The starting design is a nanobody that sits against the helices of its target, an HPt domain-containing protein from unclassified Desulfobacteraceae. It meets them mainly through CDR2, with help from CDR1, CDR3 and the framework. Every statement about binding here is inferred from predicted structures, and nothing has been measured.

Target sequence: MNLRKLSKNLGLEEEEYLELFELFVESSMEDLNKLWFAIDIASTEKVARIAHSLKGASLNLGLNEFEEIAKAIAKTARNGQLEKTAQLAKTLQEKLDNAVGC

Starting nanobody sequence: QVQLVESGGGLVQAGGSLRLSCAASGSNFSKLRLGWYRQAPGKQREVVATSWYTYSLEYADSVKGRFTISRDNDKNTVDLQMNNLKPEDTADYYCRAQDFSSSSGDADYWGQGTQVTVSS

This is the structural model for those sequences.
């Protein structure tokens, strides 16, 4: 994660961006648990809705990798490909963990 | 590897309470996505409650307000407190752990299950 580039692109100080990023991380962890739950009940509607929220939050912070993965989650869920959806959710989780040093 | 052992199942009267416990062995317990699942006779296994990180909890609609999942990272346990039990809660209950930090393919672990029977 390039904090200096990301904050500059949004017209924010680095500390301001970090505050937004911490909120994004917290919200995304909650959404990922909801996403896994939606996958467990095979609800493509709920998966797509949660993925849309993750995509929007990622876009707002200029997090292109997260946005692209979230978009793919929504697409595979709409196509009934929940195994691929689960693989993408795992990828998103791994990238989120790496971004926060987990 | 993670090994899961459930306990606390049994026979209980409707309206009663029961606490299930799952003891986990292995490393990285605090990072595991933990859950309780159940399978009633003739039905598919369904998710009951999940816990990921200290503040991320989800419950099936049928158990909201009655069941509480909790984890203890010091004791490596995840518990399910079941209150106001109904005959419809009768099922085999399974503990599950998912380890997303592993790059190898088999990061999904299940316990042997514990039977809960709720009599009217």
């Amino acid at each position: 994660m390039n904090l200096r580039k990301l904050s500059k692109n949004l017209g924010l100080e680095e500390e301001e961006y970090l505050e937004l990023f911490e909120l994004f991380v917290e919200s995304s962890m909650e959404d990922l648990n909801k996403l896994w739950f939606a996958i467990d009940i095979a609800s493509t509607e709920k998966v797509a809705r949660i993925a849309h929220s993750l995509k929007g939050a990622s876009l707002n912070l200029g997090l292109n990798e997260f946005e692209e993965i979230a978009k793919a989650i929504a697409k595979t869920a709409r196509n009934g490909q929940l195994e691929k959806t689960a693989q993408l959710a795992k990828t998103l989780q791994e990238k989120l963990d790496n971004a926060v040093g987990c | 590897q993670v090994q899961l052992v459930e306990s606390g199942g049994g026979l209980v009267q409707a309206g009663g309470s029961l606490r299930l416990s799952c003891a986990a062995s292995g490393s990285n317990f605090s990072k595991l996505r933990l859950g309780w699942y159940r399978q009633a006779p003739g039905k598919q296994r369904e998710v009951v409650a999940t816990s990921w990180y200290t503040y991320s909890l989800e419950y099936a609609d049928s158990v909201k307000g009655r069941f509480t999942i909790s984890r203890d990272n010091d004791k490596n346990t995840v518990d399910l407190q079941m209150n106001n039990l109904k005959p419809e809660d009768t099922a085999d209950y399974y503990c599950r752990a998912q380890d997303f930090s592993s790059s190898s393919g088999d990061a999904d672990y299940w316990g042997q299950g514990t039977q809960v029977t709720v009599s009217s």

Residues are numbered sequentially along each chain, without an antibody numbering scheme. In the starting model, the target's D40 forms salt bridges with the binder's R33 and R96 and a hydrogen bond with the binder's Y37. The target's N33 hydrogen-bonds to the binder's R33, T50 and S56. Around these polar contacts, the binder's W52 and F100 lie against the target's W36, while V47 and E58 meet the target's F37. The binder's Y53 reaches the target's M29 and D97. Each mutant below is made from the best design so far, called the parent, and is compared with it. Mutations always refer to the binder.

The first mutant, T54D in CDR2, ranks about level with the parent. Neither threonine nor aspartate keeps a steady contact with the target, so the new negative charge has no evident partner. The parent is retained.

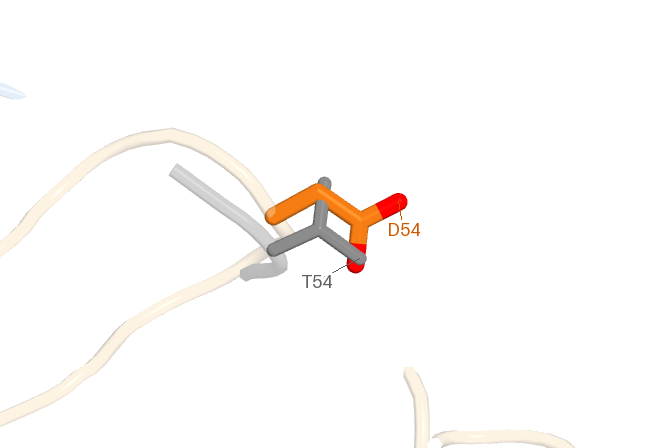
T54D is shown with the old side chain in gray and the new one in orange; target residues, blue in these close-ups, are too distant to be drawn here. Here and below, any dashes link polar atoms that lie close in one sampled model; a bond that most other predictions lack is treated as absent in the text.

With T50L, also in CDR2, the modelled interface deteriorates. The threonine hydrogen-bonds to the target's N33, whereas the leucine mutant cannot be placed on the target with confidence. Leucine lacks the hydroxyl and needs more room, and either difference could be responsible.

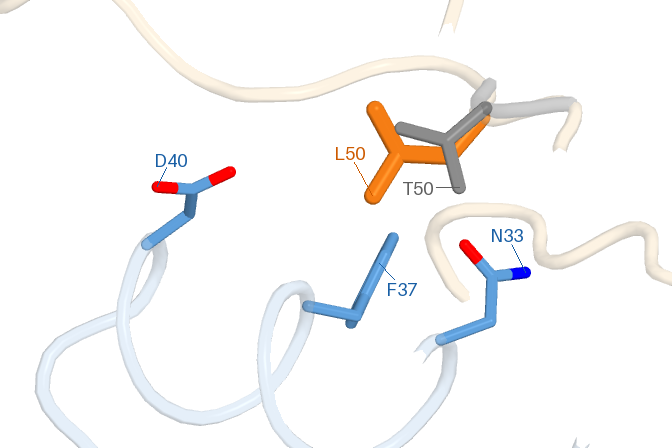
T50L is shown with the target's N33, F37 and D40.

R33Y, in CDR1, ranks worse than the parent. The arginine hydrogen-bonds to the target's N33, rests against W36 and forms a salt bridge with D40. Tyrosine offers a ring and a hydroxyl but no positive charge, which may explain why the mutant has no reliable predicted binding position.

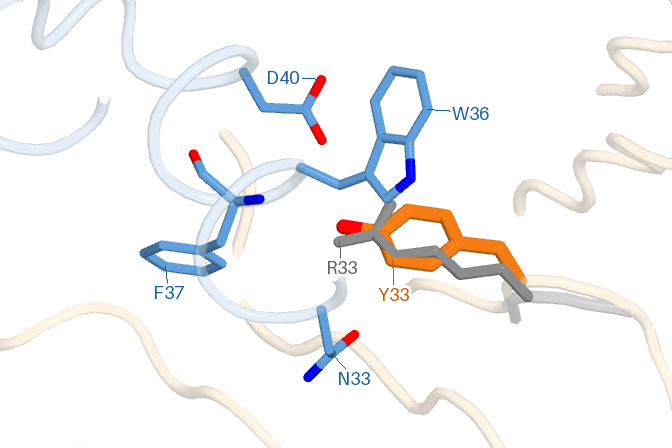
R33Y is shown with the target's N33, W36, F37 and D40.

The CDR3 mutant R96A also ranks worse. Alanine removes the other salt bridge to the target's D40, and the placement of the nanobody becomes uncertain. The aspartate appears to be best served by having both arginines, so R96 stays.

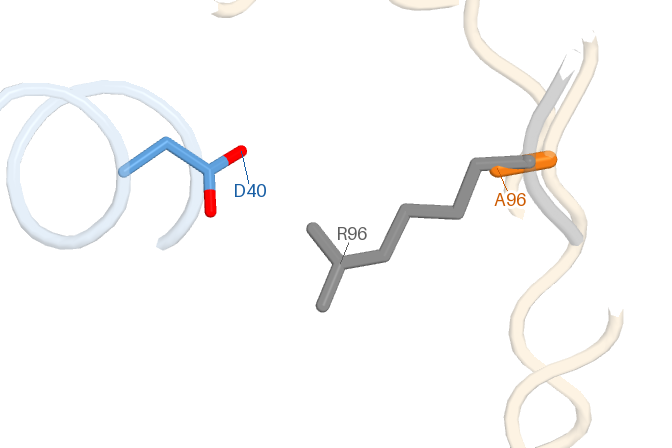
R96A is shown with the target's D40.

E58D leaves the ranking essentially unchanged. The CDR2 glutamate lies along the target's N33, K34 and F37, and the shorter aspartate keeps only F37. The binder also loses the hydrogen bond from T50 to the target's N33 and the contact between Y55 and the target's E26. Shortening this side chain while keeping its charge thus brings little net change, and the mutation is not kept.

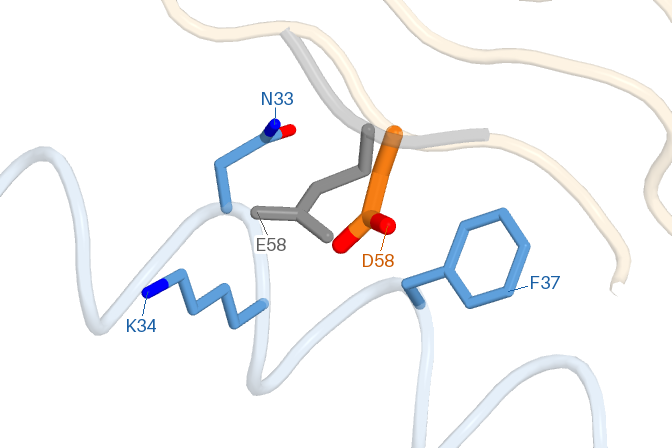
E58D is shown with the target's N33, K34 and F37.

S102D, in CDR3, ranks much like the parent. The serine has no steady partner, and the aspartate only grazes the target's K90 and E94, whose opposite charges may offset each other. The binder's Y55 again loses touch with the target's E26. Serine is retained.

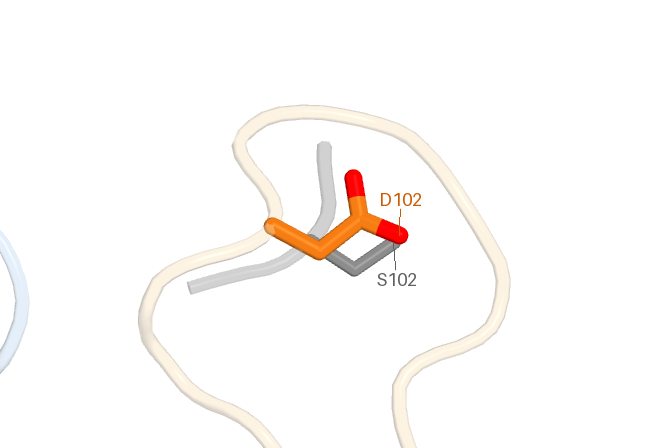
S102D is shown with no target residue near enough to be drawn.

On introducing W52R, the modelled interface deteriorates. This CDR2 tryptophan covers the target's L32, N33, W36 and Q93, and with arginine in its place no dependable arrangement of the complex emerges. A charged group is probably ill suited to a patch that includes leucine and tryptophan and offers no acidic partner among those residues.

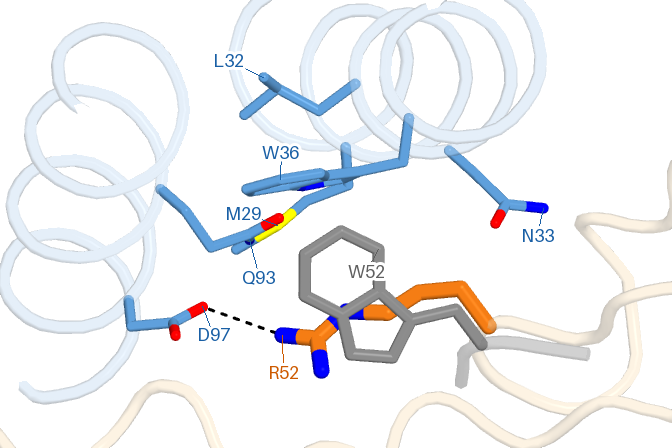
W52R is shown with the target's M29, L32, N33, W36, Q93 and D97.

L57M makes no appreciable difference to the ranking. Leucine and methionine both merely brush the target's N33, so exchanging these nonpolar CDR2 side chains changes little locally. The contact between the binder's Y55 and the target's E26 disappears, and the starting design remains the parent.

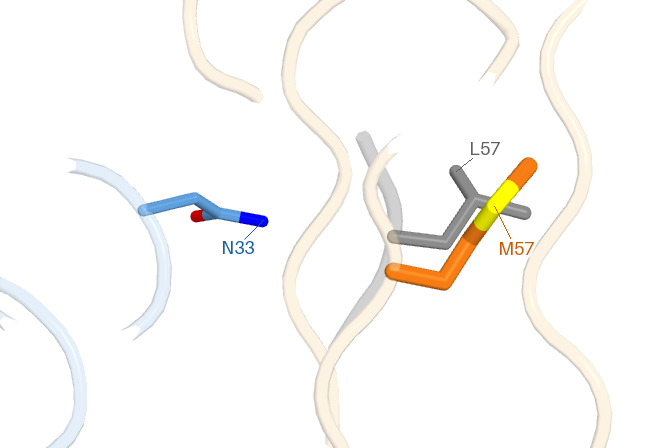
L57M is shown with the target's N33.

With E58Q, the modelled interface improves greatly. Glutamine keeps the contact with the target's F37 but gives up those with N33 and K34, and its neighbours rearrange. The binder's T50 now rests against F37, Y55 meets the target's N33, and the backbone of S56 hydrogen-bonds to the target's E30. Lost are the hydrogen bonds from the binder's R33 and T50 to N33, and the contact of Y53 with the target's M29.

Glutamine is nearly the same size as glutamate but is neutral. Since aspartate gave no gain, removing the negative charge is the likely benefit, perhaps because it lets CDR2 settle closer to the acidic E30. This mutant becomes the parent.

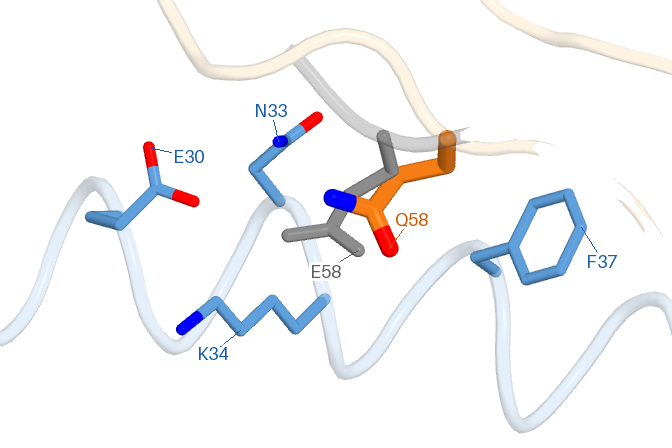
E58Q is shown with the target's E30, N33, K34 and F37.

S102D, made this time in the parent carrying Q58, ranks far worse. Here the serine lightly touches the target's K90, and the aspartate mutant yields no trustworthy model of the complex. The contacts do not explain why a change that was neutral earlier is now so costly. A mutation's effect evidently can depend on the rest of the design, and S102 is kept.

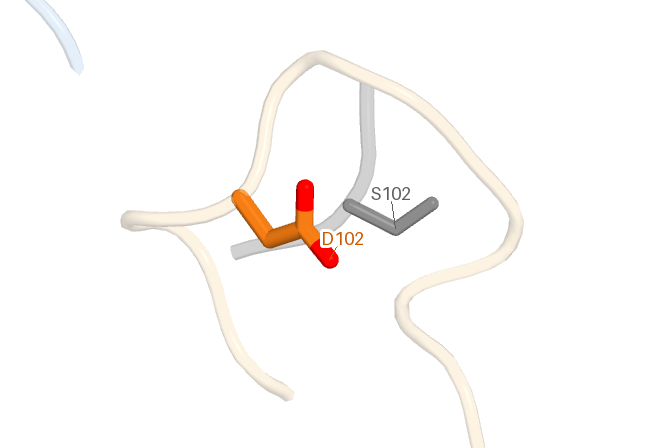
S102D is shown in the Q58 background, with no target residue within drawing range.

Y55L ranks better than the parent. Like the tyrosine, the leucine lies against the target's M29 and N33, but now the binder's W52 and Y53 reach M29 as well. A more compact nonpolar side chain plausibly lets this part of CDR2 close around the methionine. The mutation is carried forward with E58Q.

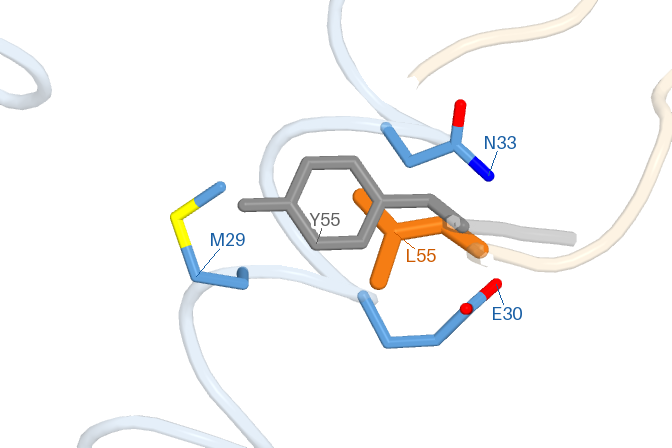
Y55L is shown with the target's M29, E30 and N33.

The modelled interface improves with L57P. Neither residue makes a steady contact with the target in this background, and the neighbouring S56 loses its side-chain hydrogen bond to the target's N33, so the contacts do not account for the gain. Proline restricts the backbone and might favor a useful shape of CDR2, although that is conjecture. P57 joins the parent.

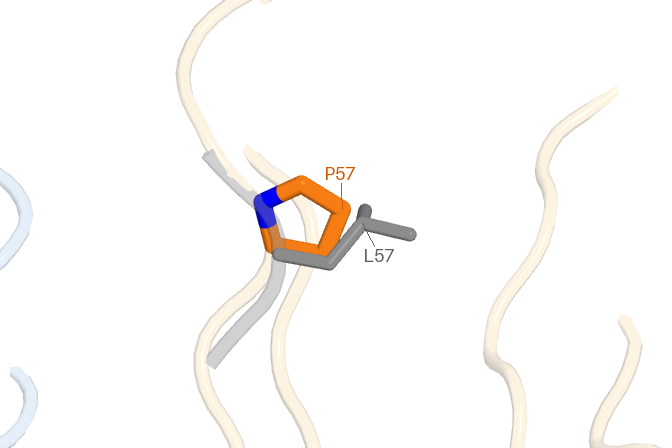
L57P is shown with no target residue close enough to appear.

R33A ranks far worse. In the current parent, the arginine lies against the target's W36 and pairs with D40. Alanine has neither the reach for the first role nor the charge for the second, and the complex can no longer be modelled with confidence. The arginine is retained.

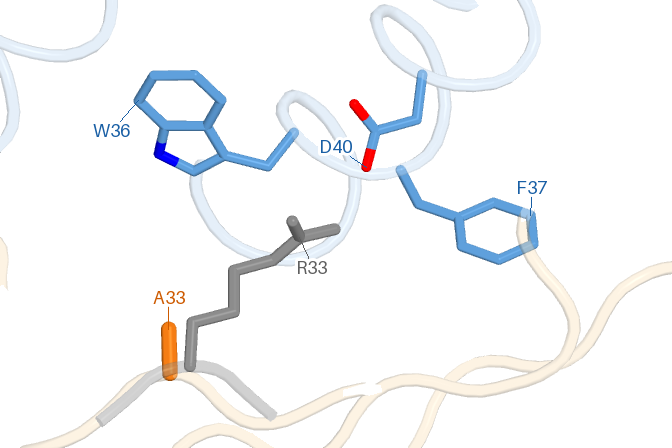
R33A is shown with the target's W36, F37 and D40.

For W52L, the modelled interface improves. The tryptophan touches the target's M29, L32, N33, W36 and Q93, whereas leucine keeps only N33. The adjacent binder residue Y53, however, now lies against the target's D97 and hydrogen-bonds to both D97 and Q93. Removing the large ring probably makes room for the tyrosine to settle there.

Together with the earlier arginine mutant, this suggests that position 52 prefers a nonpolar side chain but does not need a large one. The mutant becomes the parent.

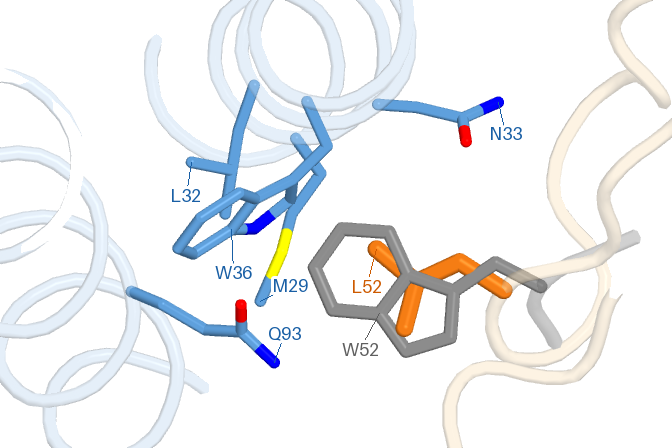
W52L is shown with the target's M29, L32, N33, W36 and Q93.

When R33Y is made in this parent, the modelled interface deteriorates sharply. Tyrosine preserves the contact with the target's W36, but the salt bridge to D40 is gone, and the framework residue V47 also loses contact with D40. Touching W36 is apparently not enough. Every replacement tried at binder position 33 points to the value of its positive charge, and arginine stays.

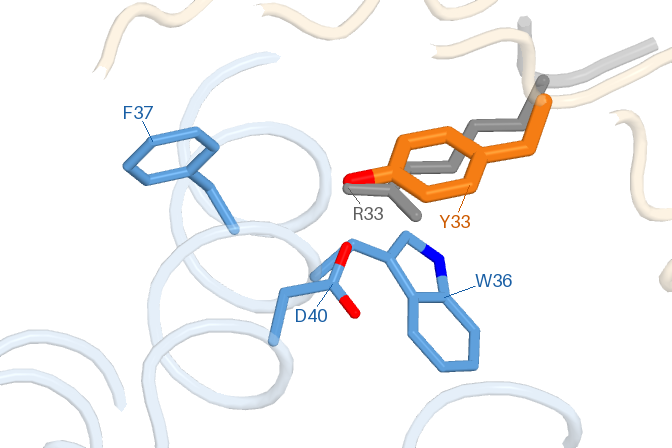
R33Y is shown in the later parent, with the target's W36, F37 and D40.

The ranking holds roughly steady with D106Q. This CDR3 position has no lasting contact with the target as either aspartate or glutamine. Removing a negative charge is therefore no general recipe, and seems to help only in the right surroundings. The parent is unchanged.

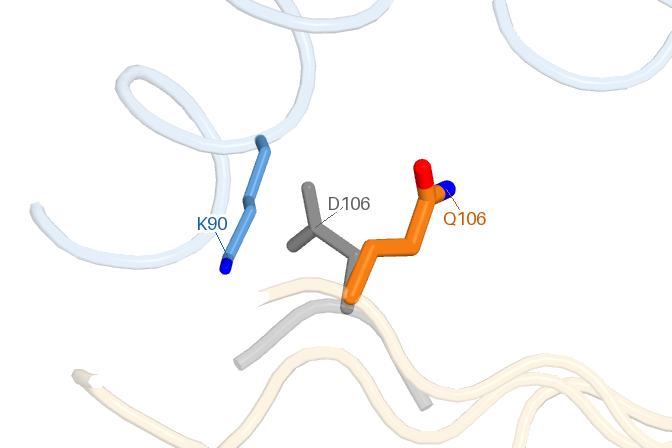
D106Q is shown with the target's K90.

F100H, in CDR3, ranks on a par with the parent. Phenylalanine lies against the target's W36, K90 and Q93. The smaller, more polar histidine keeps only W36, while the backbone of the binder's S102 gains a hydrogen bond to K90. These changes may roughly cancel, and phenylalanine is kept.

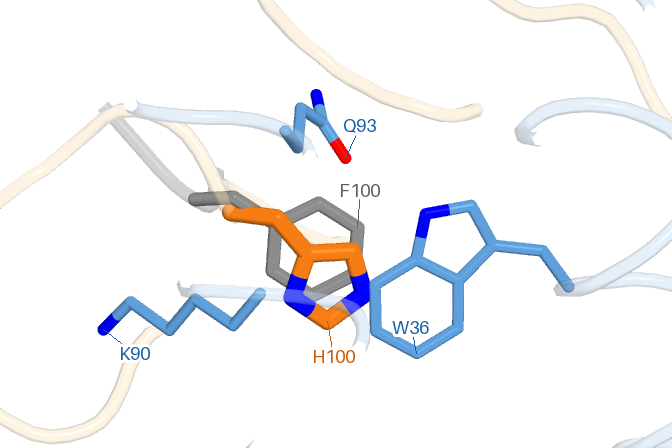
F100H is shown with the target's W36, K90 and Q93.

Y59F has little effect on the ranking. Both rings only skim the target's F37, so the hydroxyl at this CDR2 position appears to contribute little to the interface. The mutation is not adopted.

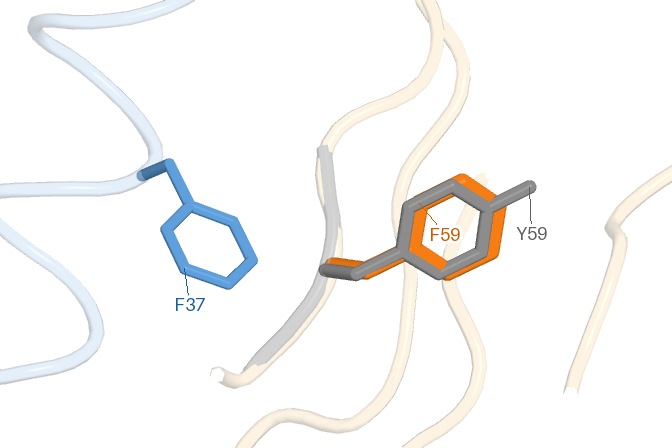
Y59F is shown with the target's F37.

L55S ranks far worse than the parent. Leucine here covers the target's M29, E30 and N33, while serine touches E30 and hydrogen-bonds to the backbone of M29. Elsewhere, the binder's L52 gains contact with the target's L32 and Q58 with the target's N33, but T50 leaves F37. The new hydrogen bond apparently cannot make up for the lost nonpolar cover. Among the residues tried at position 55, leucine seems to strike the best balance between bulky tyrosine and small, polar serine, and it is retained.

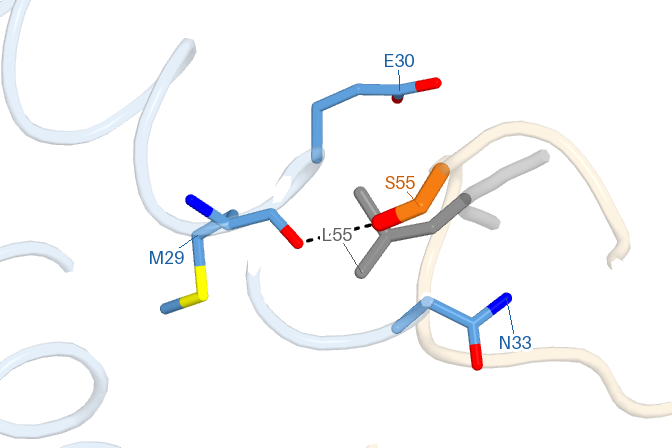
L55S is shown with the target's M29, E30 and N33.

The best design overall is W52L/Y55L/L57P/E58Q, with every mutation in CDR2. It ranks far better than the starting design, and its interface is predicted with confidence.

Final nanobody sequence: QVQLVESGGGLVQAGGSLRLSCAASGSNFSKLRLGWYRQAPGKQREVVATSLYTLSPQYADSVKGRFTISRDNDKNTVDLQMNNLKPEDTADYYCRAQDFSSSSGDADYWGQGTQVTVSS

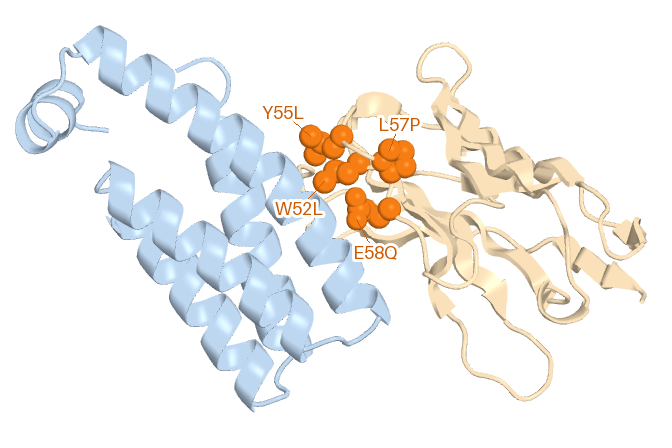
The final complex is shown with the target in pale blue, the binder in pale orange and the side chains that differ from the start as orange spheres.

For this target, the predictions favor a binder that anchors the target's D40 with arginines at positions 33 and 96, supported by the framework residues Y37 and V47. The target's W36 is covered by the binder's R33 and by a ring at position 100, where phenylalanine and histidine fare similarly. Beside the target's F37, they favor a small threonine at binder position 50 and a neutral glutamine at 58.

Along the target's M29, E30 and N33, the preferred CDR2 has medium-sized nonpolar residues at 52 and 55, backbone hydrogen bonds from S56, and proline at 57. In that arrangement the binder's Y53 hydrogen-bonds to the target's Q93 and D97. The substitutions tried at binder positions 54, 59 and 106 make little difference. The predictions argue against removing either anchoring arginine, and against leucine at 50, arginine at 52, serine at 55, an acidic residue at 58, or aspartate at 102 once Q58 is present.